# Side-chain swaps in a nanobody against a Novosphingobium cupin protein

The target is a cupin domain-containing protein from an unclassified Novosphingobium.

Target sequence: MFEALGGDVLKVPVTGSAVLRGGGDWRPSDTPGFWVKPLVEDADAGVRTWLMKSDPGANSALHSHGEIEQIYVLEGQFSDAEASYGPGDFIVRAPGAPHLTTCEAGSLSLVIYSPDARSRA

Starting nanobody (VHH) sequence: QVQLQESGGGLVQAGGSLRLSCTASGRTYSIARMGWFRQAPGKEREFVATVMVLFGLPDYADSVKGRFTISRDNAKNTVYLQMNSLKPEDTAVYYCAASESLFARRKEDYYYWGQGTQVTVSS

Modelled complex:
Amino acid sequence: MFEALGGDVLKVPVTGSAVLRGGGDWRPSDTPGFWVKPLVEDADAGVRTWLMKSDPGANSALHSHGEIEQIYVLEGQFSDAEASYGPGDFIVRAPGAPHLTTCEAGSLSLVIYSPDARSRA
Amino acid sequence: QVQLQESGGGLVQAGGSLRLSCTASGRTYSIARMGWFRQAPGKEREFVATVMVLFGLPDYADSVKGRFTISRDNAKNTVYLQMNSLKPEDTAVYYCAASESLFARRKEDYYYWGQGTQVTVSS
């Protein structure tokens, strides 16, 4: 049984598999009401995976980034300019797409950021 | 479309402190990371610290961990570098940098740069 003391985030292993057992701390983001729990942080491998939690009423500023963003909603609800999303919904955002997020009811999501391989060509 | 302006550099004795500021203007919603690099005479520009604009989670060069703190004021589009316990080897021009990539690690990943501010630490 693997037991993670100290709450380290994973890198993509060179061989085999790695596991991060439950636990670890939610860390506040610089956007009030949004919290992150990093699961994988490996820029060299092109992987950043977080759990993201929003408090009820949290809002983000308009923003964009160059990575593909994939979001699987686990609990609650959040909205953008296009729609509201709830548990089981899966969202893919294009690189560079401006967006902002509102979270009237609060939410929990799995979020994956990946480089856009097409822009590296 | 993004402009960066540093301030806060100067002359300080070893063991002292300085706080650098960098304010972004223009198309600021496209900035995913802001950070600081530095360049001493005759050396390559080196990474100092970086933070994600919306998410935080600062990252530091080993040589400054425990002494420098990067932080951000979202309302002012400003990033700060609090530099404590300064050493003569910290003497350099400090550059604010910004990237549209959350994965930006190396100086080549940063697309926007300030003009730099001189920090001089005397013994």

The site combines target strands, which carry Arg48, Trp50, Met52 and Tyr113, with target loops around Asp30 and from Leu62 to Glu67. The binder meets it with its recognition loops, CDR1, CDR2 and CDR3. Numbering is sequential along each chain and follows no antibody scheme.

All structures and binding effects here are computed predictions, not experimental findings. Each round edits the parent sequence, meaning the best design so far.

## Round 1: alanine 32 to tryptophan, phenylalanine 55 to tryptophan

In the binder, Ala32 of CDR1 grazes target Ser64 and His65, while Phe55 of CDR2 rests against target Trp50, Met52 and Tyr113. With tryptophan at both positions, predicted affinity falls, and the parent sequence stays. The variant cannot be placed reliably on the target. Crowding is plausible, but either swap could be responsible.

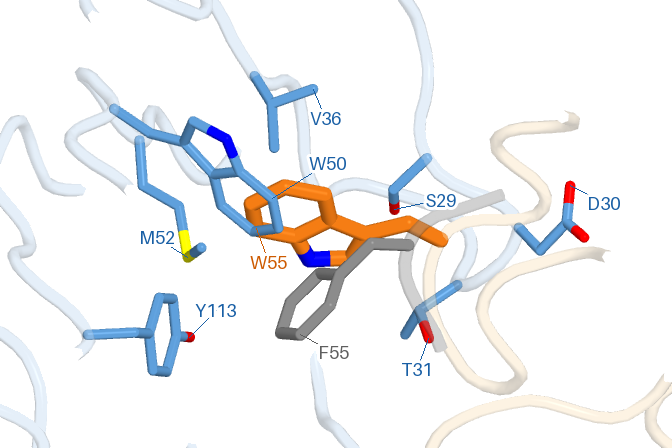
Phenylalanine 55 to tryptophan, overlaid on the parent's pose, with the old side chain gray, the new one orange, and target residues including Trp50, Met52 and Tyr113 blue. In every panel, a dashed line is a polar contact in that particular model; the text counts only contacts that most of the models share.

## Round 2: tyrosine 29 to arginine

Binder Tyr29, in CDR1, lies against target Leu62, His63, Ser64 and Pro98, and shares a backbone hydrogen bond with Ser64. Arginine here is predicted to destabilize the complex and is dropped. Its contacts are uncertain, but a flexible, charged chain probably substitutes poorly for a flat ring beside leucine and proline.

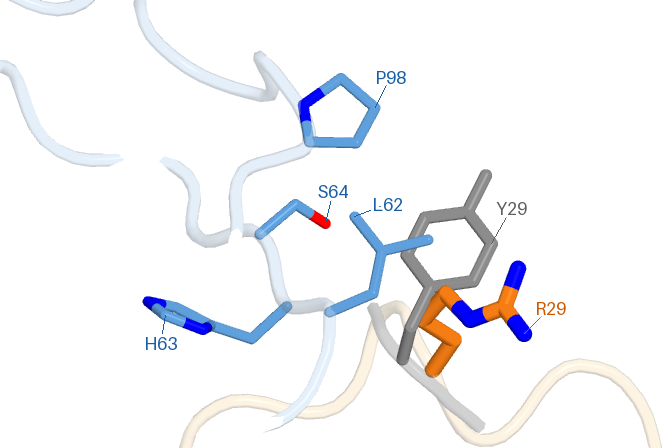
Tyrosine 29 to arginine, beside target Leu62, His63, Ser64 and Pro98.

## Round 3: phenylalanine 55 to valine

This swap puts a small, branched side chain where the binder's ring meets target Trp50, Met52 and Tyr113. Predicted affinity is lower, so Phe55 remains. No dependable binding geometry emerges. Valine is hydrophobic too, but on its own it may be too short to cover this patch.

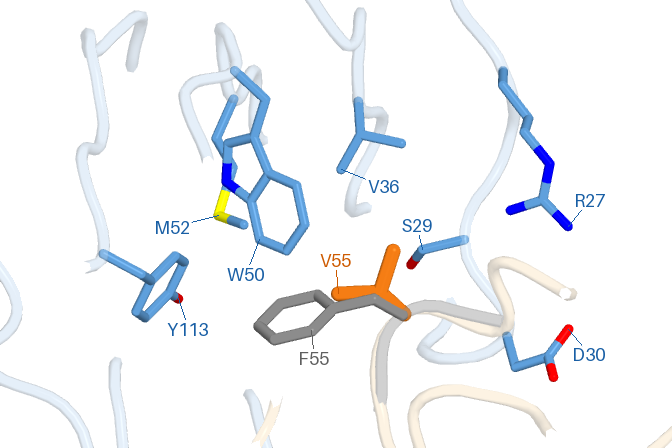
Phenylalanine 55 to valine, near target Val36, Trp50, Met52 and Tyr113.

## Round 4: phenylalanine 103 to methionine

Binder Phe103, in CDR3, touches target Ala43, Gly46, Val47, Arg48, Glu67, Tyr113 and Pro115, and its backbone hydrogen-bonds to Glu67. With methionine, predicted affinity rises, and Met103 enters the parent sequence.

Methionine keeps these contacts except those with Ala43 and Pro115. Elsewhere, binder Phe55 leaves target Tyr113, binder Leu57 leaves target Val36, and binder Leu102 loses a backbone hydrogen bond to target Arg48. These losses do not explain the gain. Perhaps a slimmer side chain fits this partly polar spot with less strain.

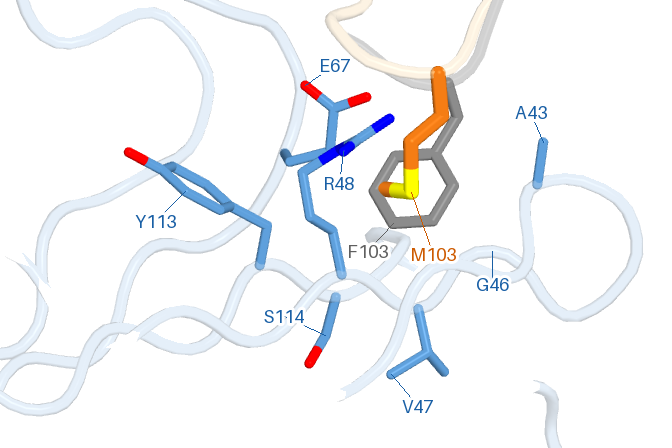
Phenylalanine 103 to methionine, among target Gly46, Val47, Arg48, Glu67 and Tyr113.

## Round 5: arginine 33 to lysine, glycine 56 to glutamate

Binder Arg33 sits near another positive charge, target Arg48, and binder Gly56 brushes target Asp30. Predicted affinity falls sharply, and neither swap is kept. The modelled placement is unreliable. Lysine preserves the positive charge, while glutamate may repel Asp30 and restrict a backbone that glycine leaves flexible. Their effects cannot be separated here.

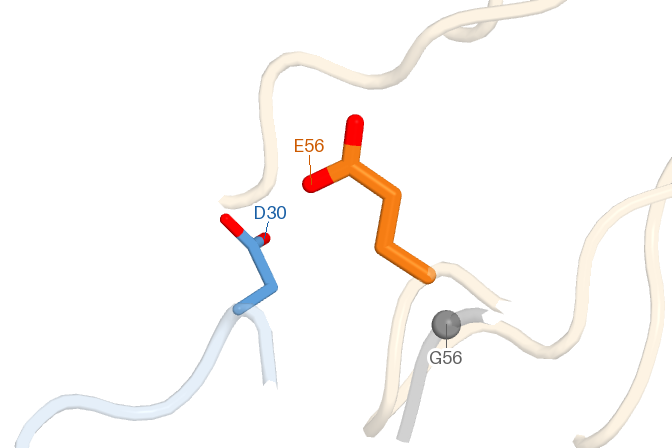
Glycine 56 to glutamate, next to target Asp30.

## Round 6: phenylalanine 55 to glycine, serine 101 to arginine

Binder Phe55 now contacts target Trp50 and Met52, and Ser101 in CDR3 hydrogen-bonds to target Glu67. Together, the swaps are predicted to destabilize the complex greatly and are discarded. New contacts cannot be assigned. Glycine probably leaves the hydrophobic patch bare, and any attraction between arginine and Glu67 appears insufficient to compensate.

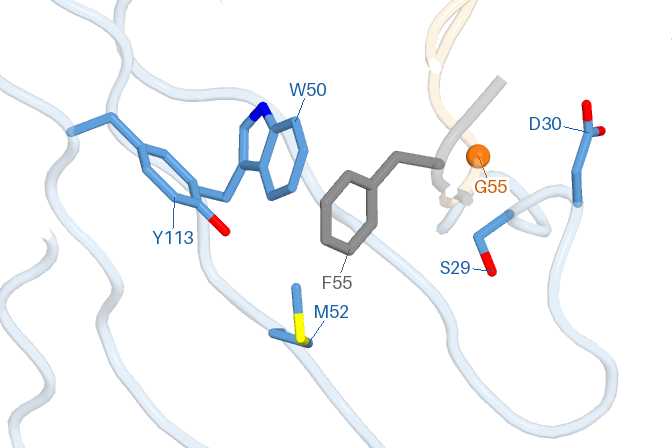
Phenylalanine 55 to glycine, overlaid on the parent's pose near target Trp50, Met52 and Tyr113.

## Round 7: leucine 54 to alanine

Binder Leu54, in CDR2, leans on target His63 while its backbone hydrogen-bonds to target Asp30 and Thr31. Predicted affinity is lower with alanine, so leucine stays. The bound arrangement is uncertain. Since alanine offers the same backbone groups, lost side-chain packing is the likelier cause.

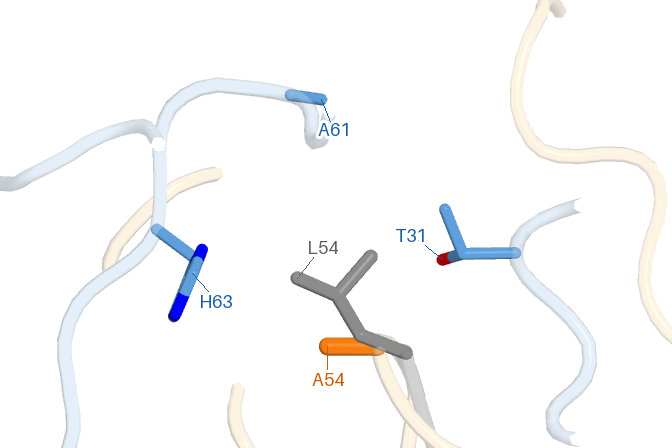
Leucine 54 to alanine, with target Thr31, Ala61 and His63.

## Round 8: leucine 54 to phenylalanine, arginine 105 to serine

Binder Leu54 adjoins target His63. In CDR3, Arg105 touches target Ala43 and forms a salt bridge with target Asp44. Predicted affinity falls, leaving the parent sequence unchanged. With no trustworthy model of the interface, the cost could lie in the lost salt bridge, the fit of the new ring, or both.

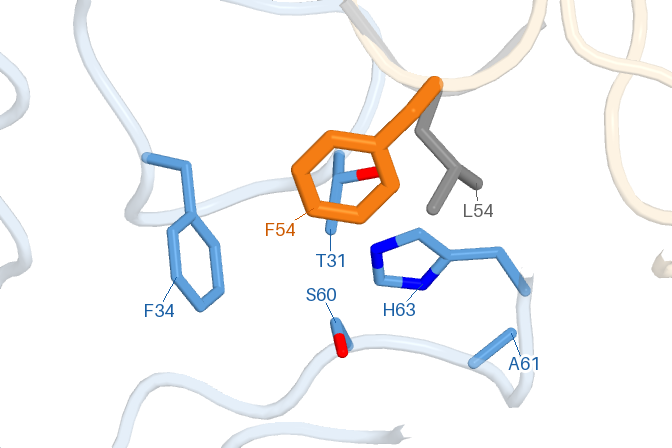
Leucine 54 to phenylalanine, near target Thr31, Phe34, Ser60 and His63.

## Round 9: serine 30 to asparagine, leucine 54 to arginine

Binder Ser30, in CDR1, only skims target Ser64, whereas binder Leu54 engages target Asp30, Thr31 and His63. The pair gives much lower predicted affinity and is set aside. Its position on the target is unresolved. Partly burying arginine's charge could be costly, although the asparagine may contribute too.

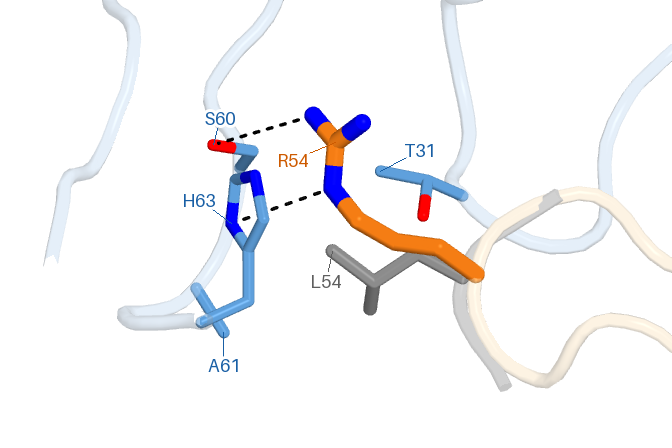
Leucine 54 to arginine, beside target Thr31, Ser60, Ala61 and His63.

## Round 10: leucine 54 to proline, leucine 102 to phenylalanine

Binder Leu54 bonds through its backbone to target Asp30 and Thr31, and Leu102 in CDR3 nestles against target His65, Glu67 and Tyr113. Predicted affinity is about the same, and the parent sequence is retained.

Proline, which lacks an amide hydrogen, loses the backbone-to-backbone bonds but keeps a hydrogen bond to target Thr31 and contact with His63. Binder Phe102 touches target His63, His65 and Tyr113 and preserves the backbone bond to Glu67, while binder Leu57 regains target Val36. Gains and losses may cancel.

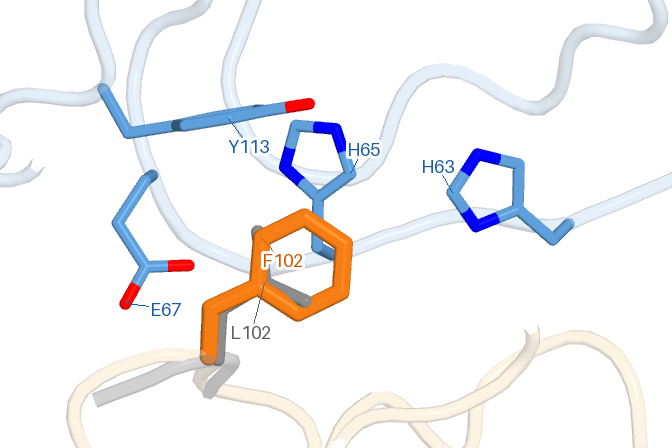
Leucine 102 to phenylalanine, among target His63, His65, Glu67 and Tyr113.

## Round 11: leucine 54 to asparagine, methionine 103 to alanine

Binder Leu54 contacts target His63, and binder Met103 spans target Gly46, Val47, Arg48, Glu67 and Tyr113. Predicted affinity falls steeply, so both swaps are dropped. No convincing complex emerges. Reducing hydrophobic contact in CDR2 and CDR3 at once may loosen both loops.

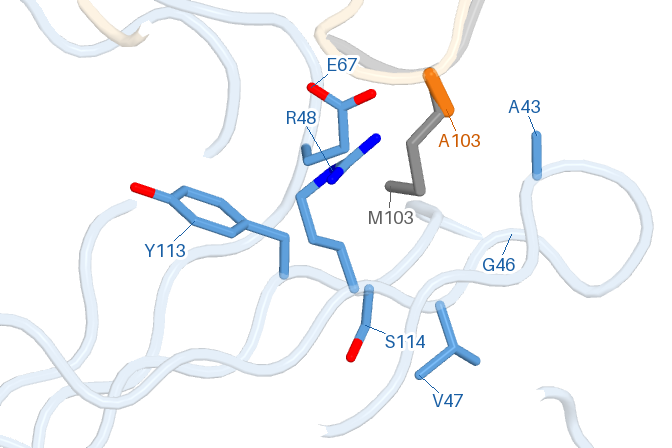
Methionine 103 to alanine, overlaid on the parent's pose near target Gly46, Arg48, Glu67 and Tyr113.

## Round 12: alanine 32 to tryptophan, leucine 54 to proline

Binder Ala32 now sits against target His65, and binder Leu54 still meets target Asp30, Thr31 and His63. This combination is predicted to destabilize the complex severely and is not carried forward. Its contacts are unknown. Proline is tolerated in round 10, whereas both variants with Trp32 lose ground. That suggests crowding at binder position 32, though neither swap is tested alone.

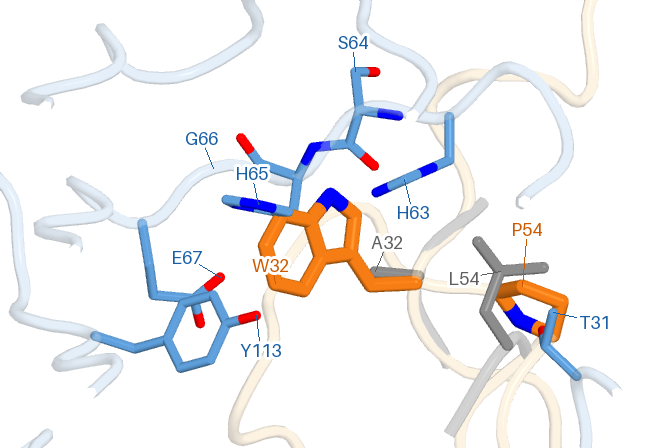
Leucine 54 to proline and alanine 32 to tryptophan, overlaid on the parent's pose near target Thr31, His63, Ser64 and His65.

## Round 13: serine 101 to tyrosine, methionine 103 to asparagine

Binder Ser101 hydrogen-bonds to target Glu67, and binder Met103 lies along target Gly46 to Arg48, Glu67 and Tyr113. Predicted affinity is higher, and both swaps join the parent sequence.

The tyrosine trades serine's hydrogen bond for packing against target Gly66 and Glu67. The asparagine hydrogen-bonds to target Arg48 and the Gly46 backbone, and keeps its own backbone bond to Glu67. An amide can both donate and accept hydrogen bonds, which may suit this spot, but the gain belongs to the pair.

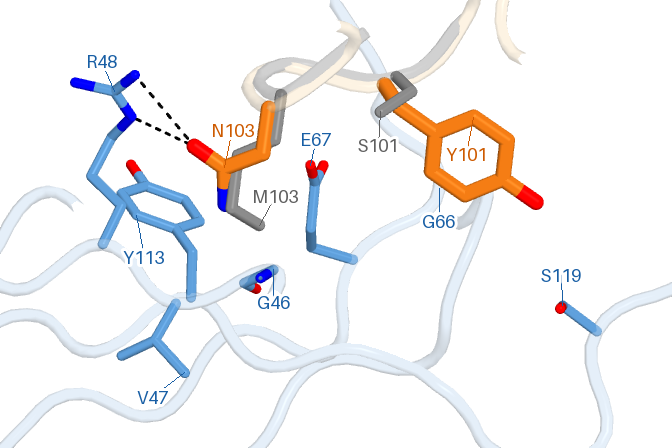
Methionine 103 to asparagine and serine 101 to tyrosine, with target Gly46, Arg48, Gly66 and Glu67.

## Round 14: leucine 54 to tryptophan, phenylalanine 55 to isoleucine

Binder Leu54 contacts target Asp30, Thr31 and His63. Binder Phe55 now touches target Ser29, Trp50 and Met52, with a backbone bond to Asp30. The swaps are predicted to stabilize the complex, and both are kept.

The tryptophan reaches target Phe34, Met52, Ser60 and His63 and retains a bond to Thr31. The isoleucine fits against target Ser29, Phe34 and Trp50. Binder Ile55 and Gly56 now provide the backbone pairing with the target's Asp30 loop. Binder Leu57 gains contact with target Ser29, and the backbone of binder Pro58 bonds to target Arg27, while framework Asn74 loses its bond to target Asp30.

The neighbors may share the work. Tryptophan takes over target Met52, which could explain why a smaller residue 55 is acceptable here although valine alone lowers predicted affinity. That smaller neighbor may in turn provide room unavailable to binder Phe54 in round 8.

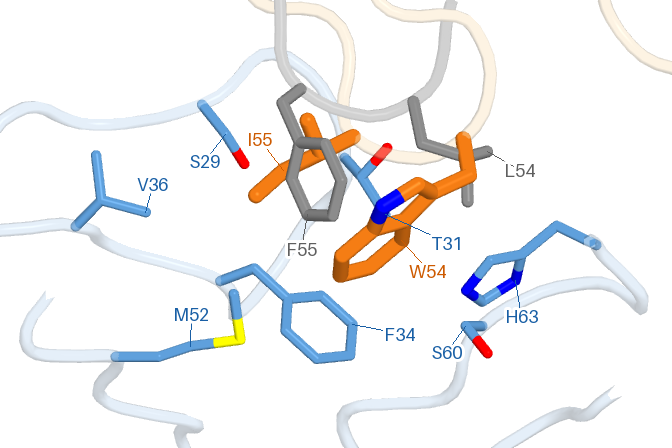
Leucine 54 to tryptophan and phenylalanine 55 to isoleucine, among target Ser29, Thr31, Phe34, Met52 and His63.

## Round 15: proline 58 to histidine, arginine 105 to serine

Binder Pro58, in CDR2, has its backbone bond to target Arg27, while binder Arg105 now merely grazes target Ala43. Predicted affinity hardly moves, and the parent sequence stands. The histidine hydrogen-bonds to target Asp30 instead, serine stays peripheral by Ala43, and binder Arg72 loses its packing against Asp30. This looks like an even exchange.

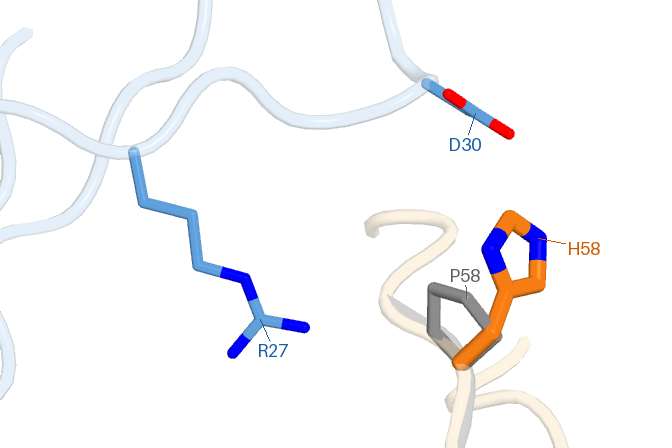
Proline 58 to histidine, near target Arg27 and Asp30.

## Round 16: proline 58 to histidine

Here binder Pro58, bonded to target Arg27, is replaced alone. Predicted affinity is essentially unchanged, so proline stays. Histidine keeps that backbone bond and adds packing and a hydrogen bond with target Asp30, yet these contacts bring no evident benefit. Comparison with round 15 suggests that binder Arg105 matters little in this parent sequence.

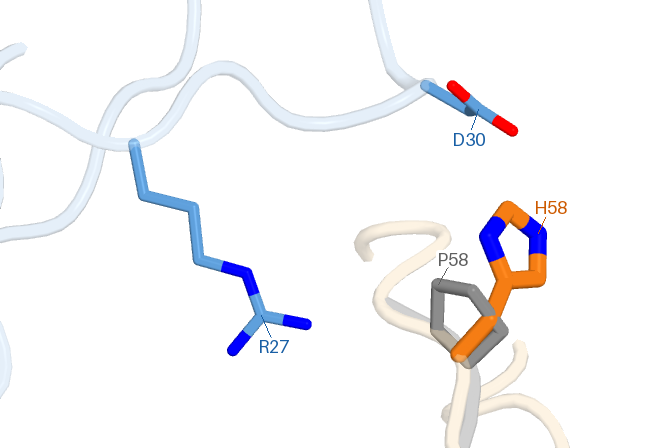
Proline 58 to histidine as a single swap, with target Arg27 and Asp30.

## What the predictions favor

The best design comes from round 14: QVQLQESGGGLVQAGGSLRLSCTASGRTYSIARMGWFRQAPGKEREFVATVMVWIGLPDYADSVKGRFTISRDNAKNTVYLQMNSLKPEDTAVYYCAASEYLNARRKEDYYYWGQGTQVTVSS

It carries leucine 54 to tryptophan, phenylalanine 55 to isoleucine, serine 101 to tyrosine and phenylalanine 103 to asparagine, the last by way of methionine. Its predicted affinity is far higher than the starting design's, and its interface is modelled with confidence.

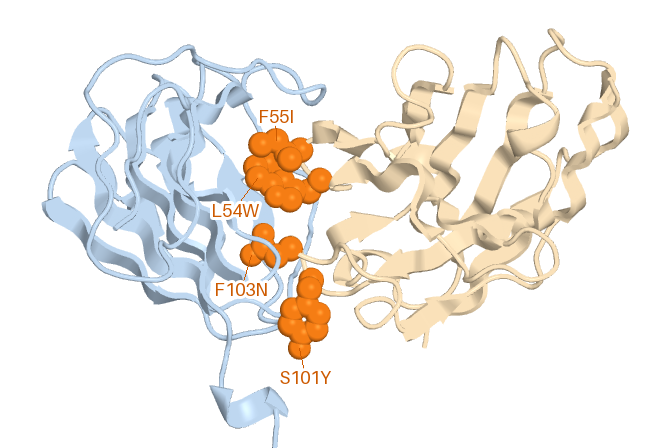
The whole final complex, with the target pale blue, the binder pale orange and side chains that differ from the start as orange spheres.

In CDR2, the predictions favor a large aromatic at position 54 paired with a branched hydrophobic residue at 55. Together they cover target Phe34, Trp50, Met52 and His63, flanked by binder Met52 and Leu57, while the loop's backbone bonds to target Asp30 and Thr31.

In CDR3, they favor tyrosine at 101 together with a small hydrogen-bonding amide at 103, facing target Gly46 and Arg48. Binder position 102 stays hydrophobic against target His65 and Tyr113, and backbone bonds to target Gly66 and Glu67 anchor the loop. In CDR1, they favor keeping the aromatic Tyr29 and probably a small residue at 32.

The predictions argue against arginine at binder position 29 and against shrinking 54 or 55 without compensation. Less certainly, because the evidence comes from paired swaps, they also disfavor tryptophan at 32, arginine or asparagine at 54, and a negative charge at 56 beside target Asp30.